Student: How does a binder grip a surface where oily and aromatic side chains lie among charged ones? That is the problem at this site on the gas vesicle synthesis protein GvpLGvpF from Desulfosporosinus.

The target is: MKWSPEGWEKNIERLVNQCADKVILELEEVIMARLREAGEVVIQGLFQDQSCPGIEVDNTCQVNKVCDFSRTDPTPFIDEEVLYAFGIIEVNQEGMIDLLGIEDRPCRIVENGNLGMLVCPVPRKEYTEESLHRYMEDMAWVESHARRHEEILLKVMEGRSVIPLPFCTIFTDEENIKRQLAQNAKEIQNDLQRLENHKEMHVKLFVNRKRLLEKLHEDLPYSGGESGGGYFQKRQWEKKIAEEMERVMDDYGETLYQDLNKIATEVILMDKAGVVAAEGQQVVFAVQHLISKERYGEWDKKLEEFDQAGDRLGFILEVSGPWPPYHFSRLTNEEETMGG

The starting minibinder, 94 residues long, is: MDEEKLEKLVKAARKLAEKNGLSRKSASALIFLVVYLLYLASQRKRRRRTDPPDEDDLEEHVAEQIIDFALQFMSDDEKDEVMDVVKALAEAMK

Predicted starting complex, target first:
């Protein structure tokens, strides 16, 4: 950074003033939505104290034992390495996993029965809670490690279902992993079967309001006078255009949403306040779909039909995936998905 | 946004967070939120259909994972501190 230390506050103020007011207001809304979303999605166990012996649990919801079950022992004096976990898989006859994980360390599978956790060894001192908090200040470290985490999951997904674990999920030893797999074996097996032959896909719908307005003006041209009572007629026409614009957006968006829901196995509607749109665009909706491979072609065809029909009205579809099924893994996500 | 502007924003946001007394975790989360959101705002939405994801999709997805990771470490008090800075930024835009 080449900014003067004495002038950095003025430099940030200048950059804020150069951004459009809409972008800054959208930043506040997006940040609010992300903070609310983070409060609803809790990765339990990441900071859970292992010294709390309550292994005997009633049938209540203290479910997320997958993350950092052993983090309460961050001062190892015997073992120099801990296990960085990527995801949970079903062990099968596919060949050896020959993948380089975090920091080019070799991946391996910690097995218990027909279940396994894909891990790689990492230095204990570098993966303590204190060290991880310090890494939050190093954007290059965080980006490179988070990217590798996702790349490994995407590679594994080519050949099998995976329950993805959050970035920086750490286990202190194999026995903790094996115990976690055994304790949750039924739930893990059910999730892996439910996710099998499915893709998590992300769909975002936007509208260019200027293009939609132009189209509506062509369809509903103003024909009133300019003087005298014409002011009220023009105001009524403008109100009708605004109402029609909202109706078209709602109709197109709701129809597409409902049609896709009939095909998707599961659906999660995202808070559109948390979605950033390009200048001049408005978010209509954002959804995540769990789509069976069998019905993927039907789902894709529906999207193509809507994309073609909506283009002249200024609708824009953004579709990406398949992604690691973070949103549809019930083992690591407390929120219920909305089934289709 | 080019990388030089992004680095300047990150450094300025860090100093603003320190001046306002944010904890190190809250300051880092704020920096990632600002950087991610400004990066996305600088990217033009493209009509695209990807399977498997392309590099642009992966960049966005990784940025979202980083934000989720940072927010997991924040207490309710730390989230409130971050929101105070965000509100101050929004007020400065008026």
């Amino acid at each position: 950074m080449k900014w003067s230390p004495e002038g950095w506050e003025k430099n940030i103020e200048r950059l804020v003033n150069q951004c459009a007011d809409k972008v800054i207001l959208e930043l506040e809304e997006v940040i609010m939505a992300r903070l609310r979303e983070a409060g609803e999605v809790v990765i339990q166990g990441l900071f859970q104290d292992q010294s709390c012996p309550g292994i005997e649990v009633d049938n209540t919801c203290q479910v997320n034992k997958v993350c950092d079950f052993s983090r309460t022992d961050p001062t190892p004096f015997i073992d120099e390495e801990v296990l960085y976990a990527f995801g949970i898989i079903e062990v099968n006859q596919e060949g050896m996993i020959d993948l380089l994980g975090i920091e080019d360390r070799p991946c391996r599978i910690v097995e218990n029965g027909n279940l396994g956790m894909l891990v790689c060894p990492v230095p204990r001192k570098e993966y303590t809670e204190e060290s991880l908090h310090r890494y939050m200040e190093d954007m290059a470290w965080v980006e490179s490690h988070a990217r590798r985490h996702e790349e490994i999951l995407l590679k594994v997904m080519e050949g099998r279902s995976v329950i993805p674990l959050p970035f920086c999920t750490i286990f202190t030893d194999e026995e903790n992993i094996k115990r976690q797999l055994a304790q949750n074996a039924k739930e893990i097996q059910n999730d892996l079967q439910r996710l099998e032959n499915h893709k998590e896909m992300h769909v975002k719908l936007f509208v260019n309001r200027k293009r939609l307005l132009e189209k509506l003006h062509e369809d509903l041209p103003y024909s009133g006078g300019e003087s005298g009572g014409g002011y009220f007629q023009k105001r009524q026409w403008e109100k009708k255009i605004a109402e029609e614009m909202e109706r078209v957006m709602d109709d197109y968006g709701e129809t597409l949403y409902q049609d896709l829901n009939k095909i998707a196995t599961e659906v999660i509607l995202m808070d559109k306040a948390g979605v950033v749109a390009a200048e001049g665009q408005q978010v209509v909706f954002a959804v995540q779909h769990l789509i069976s491979k069998e019905r993927y072609g039907e789902w894709d065809k529906k999207l193509e039909e809507f994309d073609q029909a909506g283009d002249r009205l200024g609708f824009i579809l953004e579709v990406s995936g398949p992604w690691p099924p973070y949103h549809f893994s019930r083992l690591t996500n407390e929120e219920e998905t909305m089934g289709g | 946004m080019d990388e030089e502007k992004l680095e300047k924003l990150v450094k300025a946001a860090r100093k603003l967070a320190e001046k306002n007394g944010l904890s190190r975790k809250s300051a880092s989360a704020l920096i990632f939120l600002v950087v991610y959101l400004l990066y996305l705002a600088s990217q033009r939405k493209r009509r695209r259909r990807t399977d498997p994801p392309d590099e642009d999709d992966l960049e966005e997805h990784v940025a979202e994972q980083i934000i989720d990771f940072a927010l997991q470490f924040m207490s309710d008090d730390e989230k409130d501190e971050v929101m105070d800075v965000v509100k101050a930024l929004a007020e400065a835009m008026k």

Tutor: It has to cover nonpolar surface without burying unpaired charges. All the structures and binding changes we discuss are computed predictions, not observations. Each design mutates the parent sequence, meaning the best binder so far.

Student: Is L to I at position 9 good or bad for binding?

Tutor: Neither, by prediction, so the parent sequence stays. This helix 1 residue moves from target L15 to target W8 and I12 as the pose shifts, apparently trading one nonpolar contact for comparable ones.

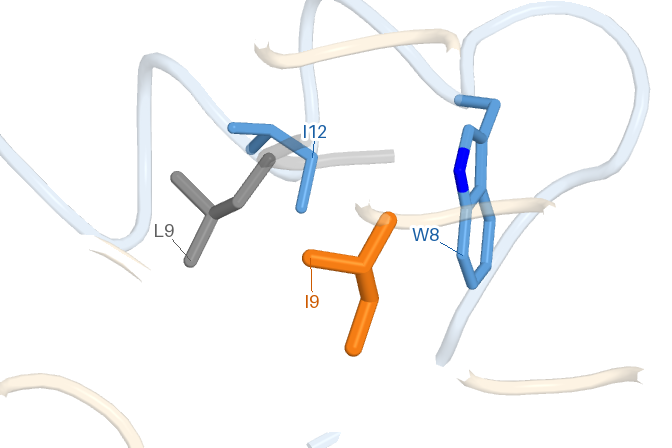
L to I at position 9 beside target W8 and I12, with the old binder overlaid on the new pose, the old side chain gray, the new orange and target residues blue. Here and below, any dashes link polar atoms that lie close in one sampled model; only those that persist from model to model count as bonds in the text.

Student: Tighter or looser after L to I at position 38, L to E at 40, E to Y at 55 and F to M at 73?

Tutor: Looser, as modelled. In the parent sequence, L38 touches target L27, L40 touches target V276, E55 pairs with target R147, and F73 lies against target F47 and H133. Tyrosine cannot keep that salt bridge, but this design has no reliable pose, so the cause is unresolved.

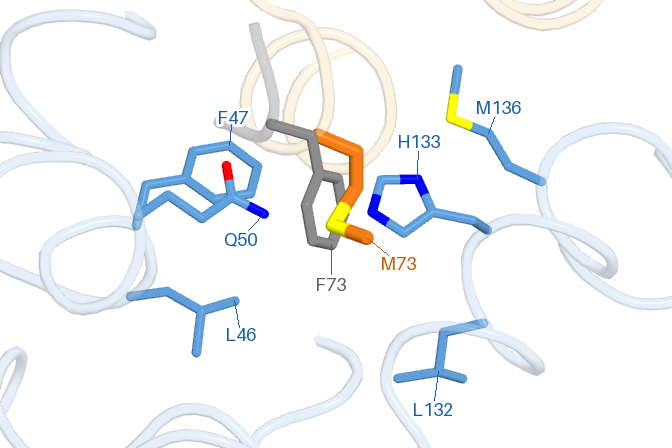
F to M at position 73, with target F47, H133 and M136.

Student: Is F to L at position 69 an upgrade?

Tutor: No, a predicted downgrade. From helix 3, F69 nestles against target M136, F167 and C168, whereas leucine finds no lasting contact. That patch probably needs the reach and broad face of the ring, and F69 stays.

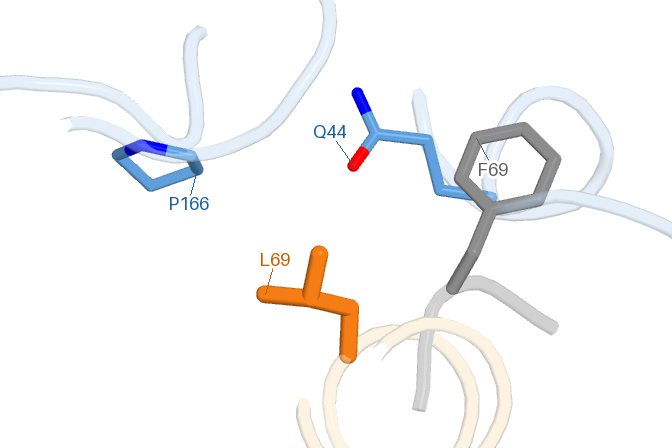
F to L at position 69 near target Q44 and P166, with the old binder overlaid on the new pose.

Student: Would L to I at position 37, L to E at 40, H to F at 61 and A to Y at 70 leave binding unaffected?

Tutor: No, computed binding rises, and this becomes the parent sequence. In helix 2, I37 keeps leucine's partners, while E40 still touches target V276 and adds a salt bridge to target R34. In helix 3, F61 gives up a hydrogen bond to target E150 but extends its packing to target H202, P324 and Y326. Alanine at 70 touches only target M136; tyrosine also hydrogen-bonds to that residue's backbone and reaches target V142. The four arrive together, so none earns sole credit.

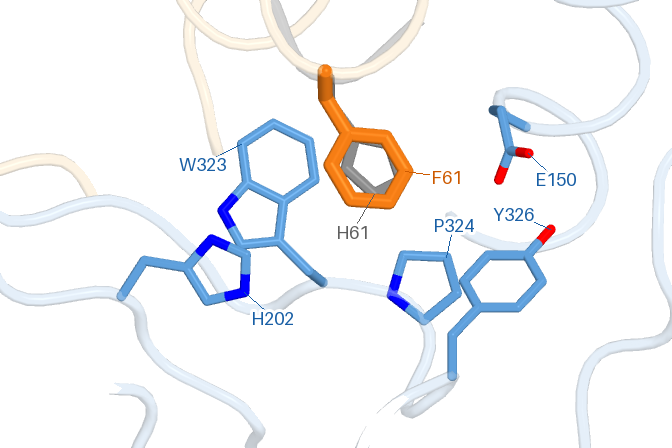
H to F at position 61, with target E150, H202, W323, P324 and Y326.

Student: Does D to S at position 57 make a better, worse or equivalent binder?

Tutor: Equivalent in the prediction, so D57 stays. Serine loses target S320 but still touches target W323, suggesting that this helix 3 position does not need a charge.

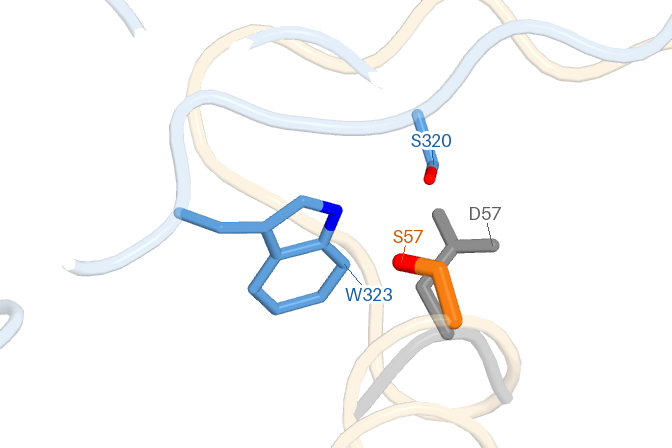
D to S at position 57, with target S320 and W323.

Student: Does E to K at position 4 improve binding?

Tutor: No, predicted binding is neither better nor worse, and E4 stays. Neither side chain holds a contact with the target from this spot in helix 1, which may be why reversing the charge matters little.

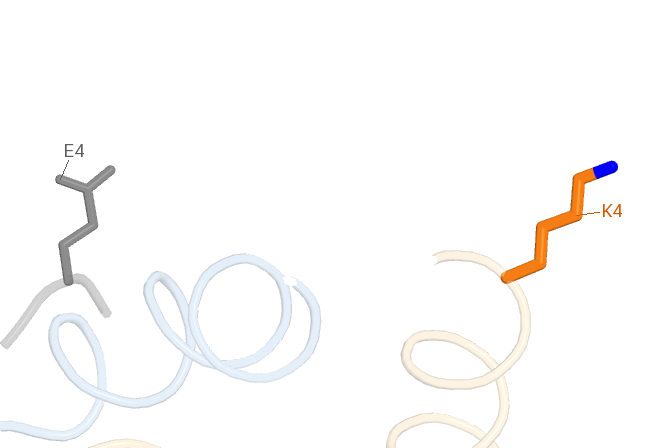
E to K at position 4, with the old binder overlaid on the new pose and no target residue near enough to draw.

Student: Is R to Q at position 24 good or bad?

Tutor: Neither, as computed, so R24 remains. Glutamine still rests against target E137 but loses the salt bridge. That pairing from helix 2 seems dispensable, although a new contact between binder L38 and target L15 could be compensating.

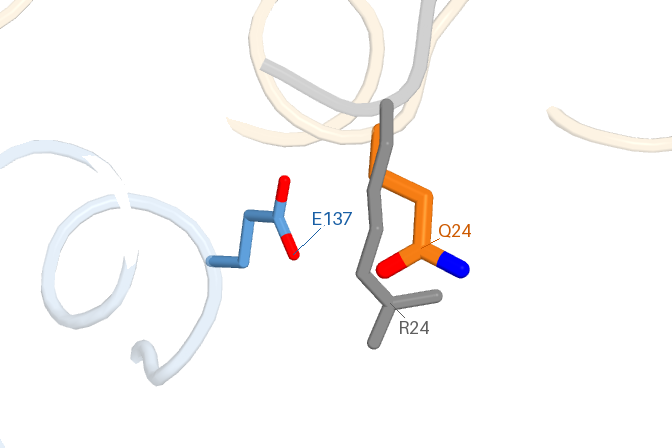
R to Q at position 24, with target E137.

Student: Tighter or looser after R to Y at position 49, F to H at 61, Y to M at 70 and F to R at 73?

Tutor: Looser, by prediction, so none is kept. Loop residue 49 exchanges salt bridges to target D300 and E304 for packing and hydrogen bonds around target Y296, while its neighbours lose their backbone hydrogen bonds to target V319. H61 packs less widely, M70 loses tyrosine's hydrogen bond and target V142, and R73 leaves target C61 and M136 to pair with target E129. The new polar contacts apparently fail to repay the losses.

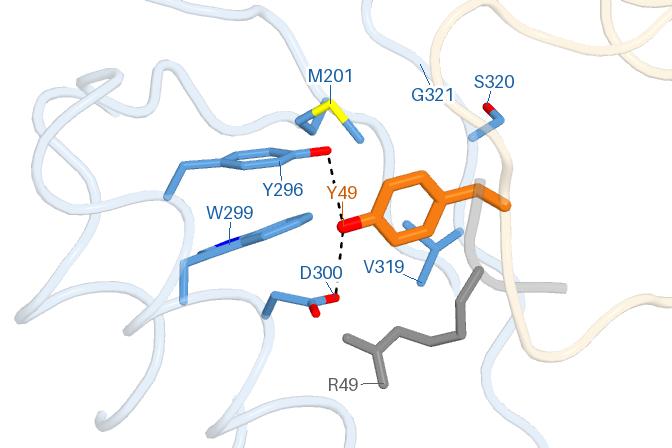
R to Y at position 49, with target M201, Y296, W299, D300 and V319.

Student: Is F to H at position 61 an upgrade by itself?

Tutor: No, a predicted sideways move, and F61 stays. Histidine loses target H202 and P324 but hydrogen-bonds to target E150 and still meets target W323 and Y326. Either ring seems to serve, so the companion mutations probably explain the earlier gain and loss involving this position.

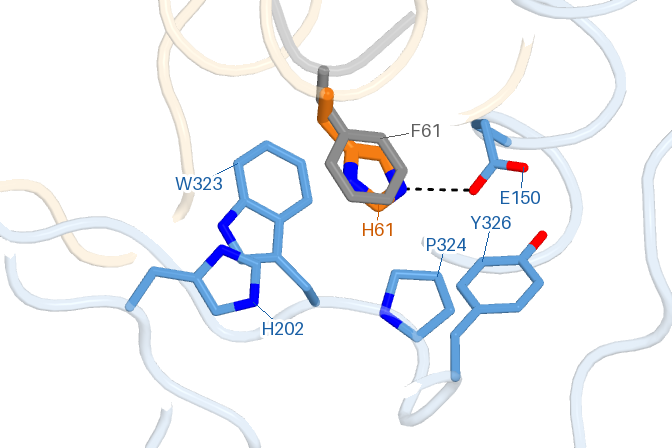
F to H at position 61, with target E150, H202, W323, P324 and Y326.

Student: Is binding unaffected by D to I at position 57, I to K at 66, D to E at 68 and M to H at 74?

Tutor: No, it is expected to drop sharply, and the design is discarded. In the parent sequence, D57 touches target S320 and W323, D68 only grazes target A38, and M74 has no stable partner. I66 sits against target V142, E143 and A146, where burying lysine's charge could be costly. With four mutations and no dependable pose, that remains a guess.

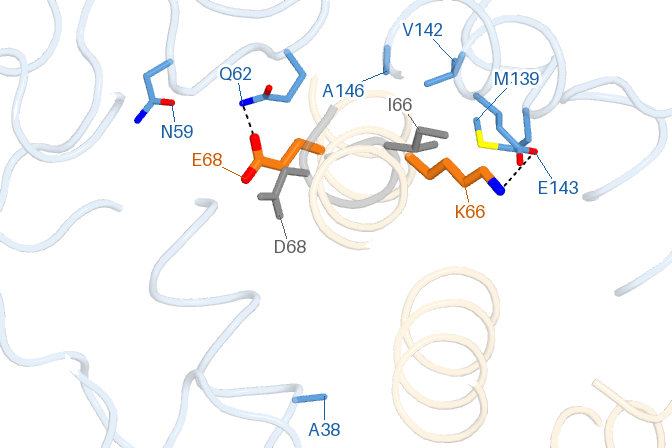
I to K at position 66 and D to E at 68, with target A38, V142, E143 and A146.

Student: Better, worse or equivalent with L to I at position 16, F to L at 32, R to L at 46 and Y to F at 70?

Tutor: A worse binder, as modelled, so the parent sequence stands. Positions 16 and 46 make little or no contact either way. Residue 32 moves from target M139 to target W8. F70 keeps tyrosine's packing but lacks the hydroxyl that bonds to the backbone of target M136. Either of those changes could contribute.

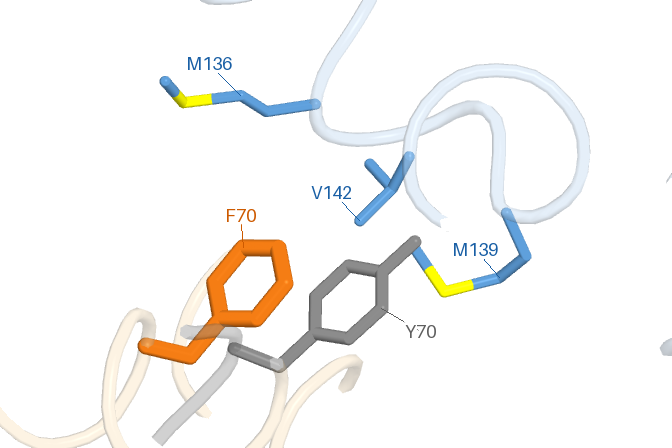
Y to F at position 70, with target M136, M139 and V142.

Student: Is Q to R at position 72 an improvement?

Tutor: Yes, a predicted improvement, and it joins the parent sequence. Glutamine touches target T60, whereas arginine hydrogen-bonds to the backbone of target F167. The longer donor may help fasten helix 3 beside binder F69, even though binder T50 and D51 each lose a hydrogen bond.

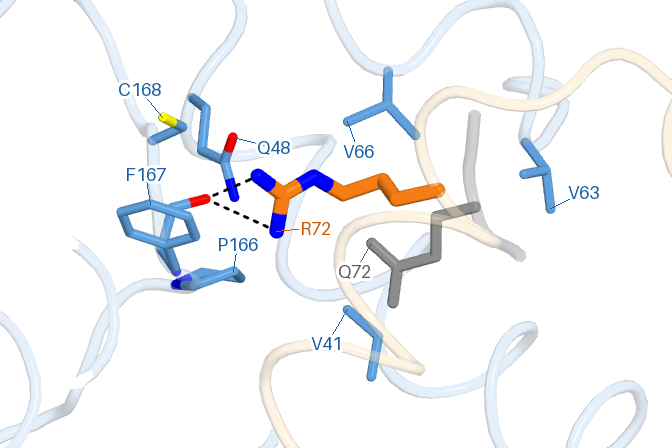
Q to R at position 72, with target P166, F167 and C168.

Student: Good or bad: R to K at position 24, F to M at 73, K to E at 87 and A to I at 90?

Tutor: Good for predicted binding, and all four carry forward. K24 touches target E137 without the salt bridge, and M73 keeps target M136 while adding target H133. In helix 4, residue 87 lets go of target E28, and I90 packs there, where alanine only brushed target I24. Added packing may outweigh the losses, but no mutation is isolated.

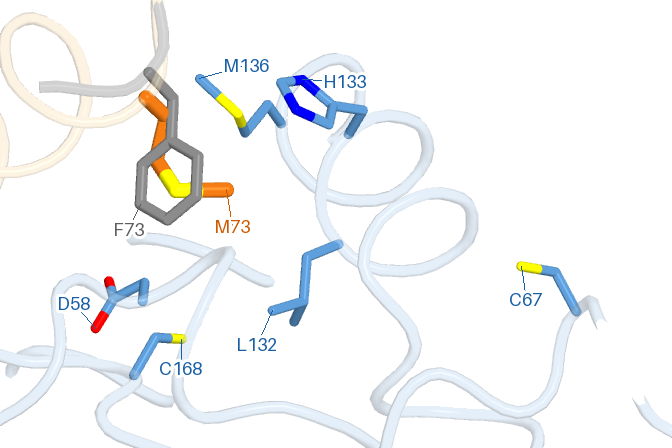
F to M at position 73, with target L132, H133, M136 and C168.

Student: Tighter or looser after A to N at position 12, E to A at 60, F to R at 61 and Y to R at 70?

Tutor: Far looser, by prediction, so none is kept. Positions 12 and 60 have little or no contact before or after. R61 still lies against target W323 and Y326, while R70 pairs with target E137 but loses target V142 and the backbone bond to target M136. Charges probably suit these partly nonpolar patches poorly compared with rings.

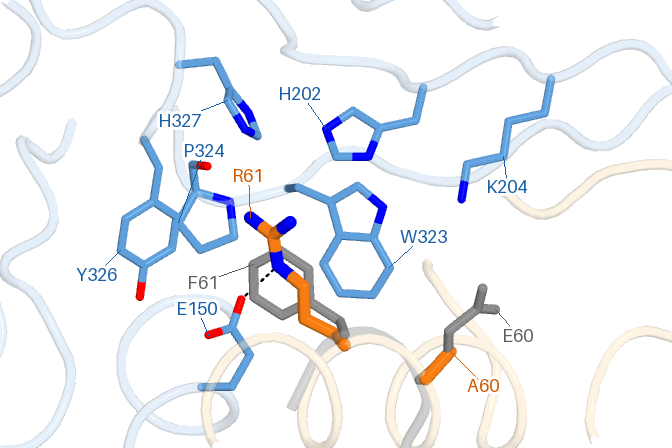
F to R at position 61 and E to A at 60, with target E150, K204, W323, P324 and Y326.

Student: Which design is best overall?

Tutor: The one carrying I37, E40, F61 and Y70, then R72, then K24, M73, E87 and I90. It is predicted to bind far better than the start, with a confidently modelled interface.

Its sequence is: MDEEKLEKLVKAARKLAEKNGLSKKSASALIFLVVYILYEASQRKRRRRTDPPDEDDLEEFVAEQIIDFYLRMMSDDEKDEVMDVVEALIEAMK

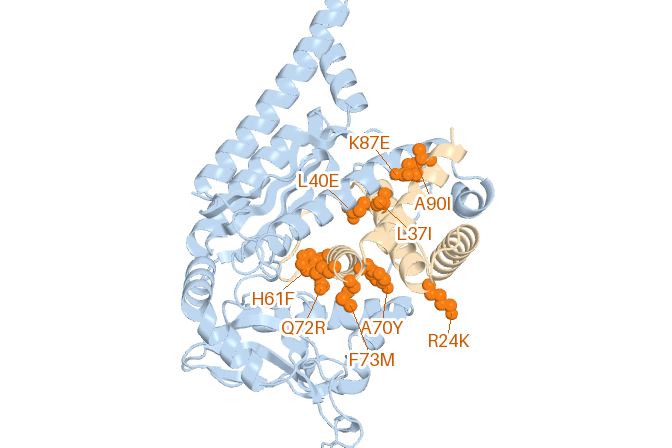
The final complex, with the target pale blue, the binder pale orange and the mutated side chains as orange spheres.

Student: So what does this target want from a binder?

Tutor: The predictions favor an interface centred on helix 3. Phenylalanine at 69 covers target M136, F167 and C168, and arginine at 72 bonds to the backbone there; single mutations support both. Position 61 accepts phenylalanine or histidine against target W323. Grouped mutations suggest, less firmly, tyrosine at 70 for its packing and hydroxyl, and nonpolar side chains at 66 and 73. Around this core, binder F32, I37 and I90 add packing, while binder E40, D51 and E55 pair with target K204, K199 and R147.

The predictions argue against shrinking 69 to leucine and, more tentatively, against positive charges at 61, 66 or 70. They favor keeping those patches well packed over trading that packing for another salt bridge.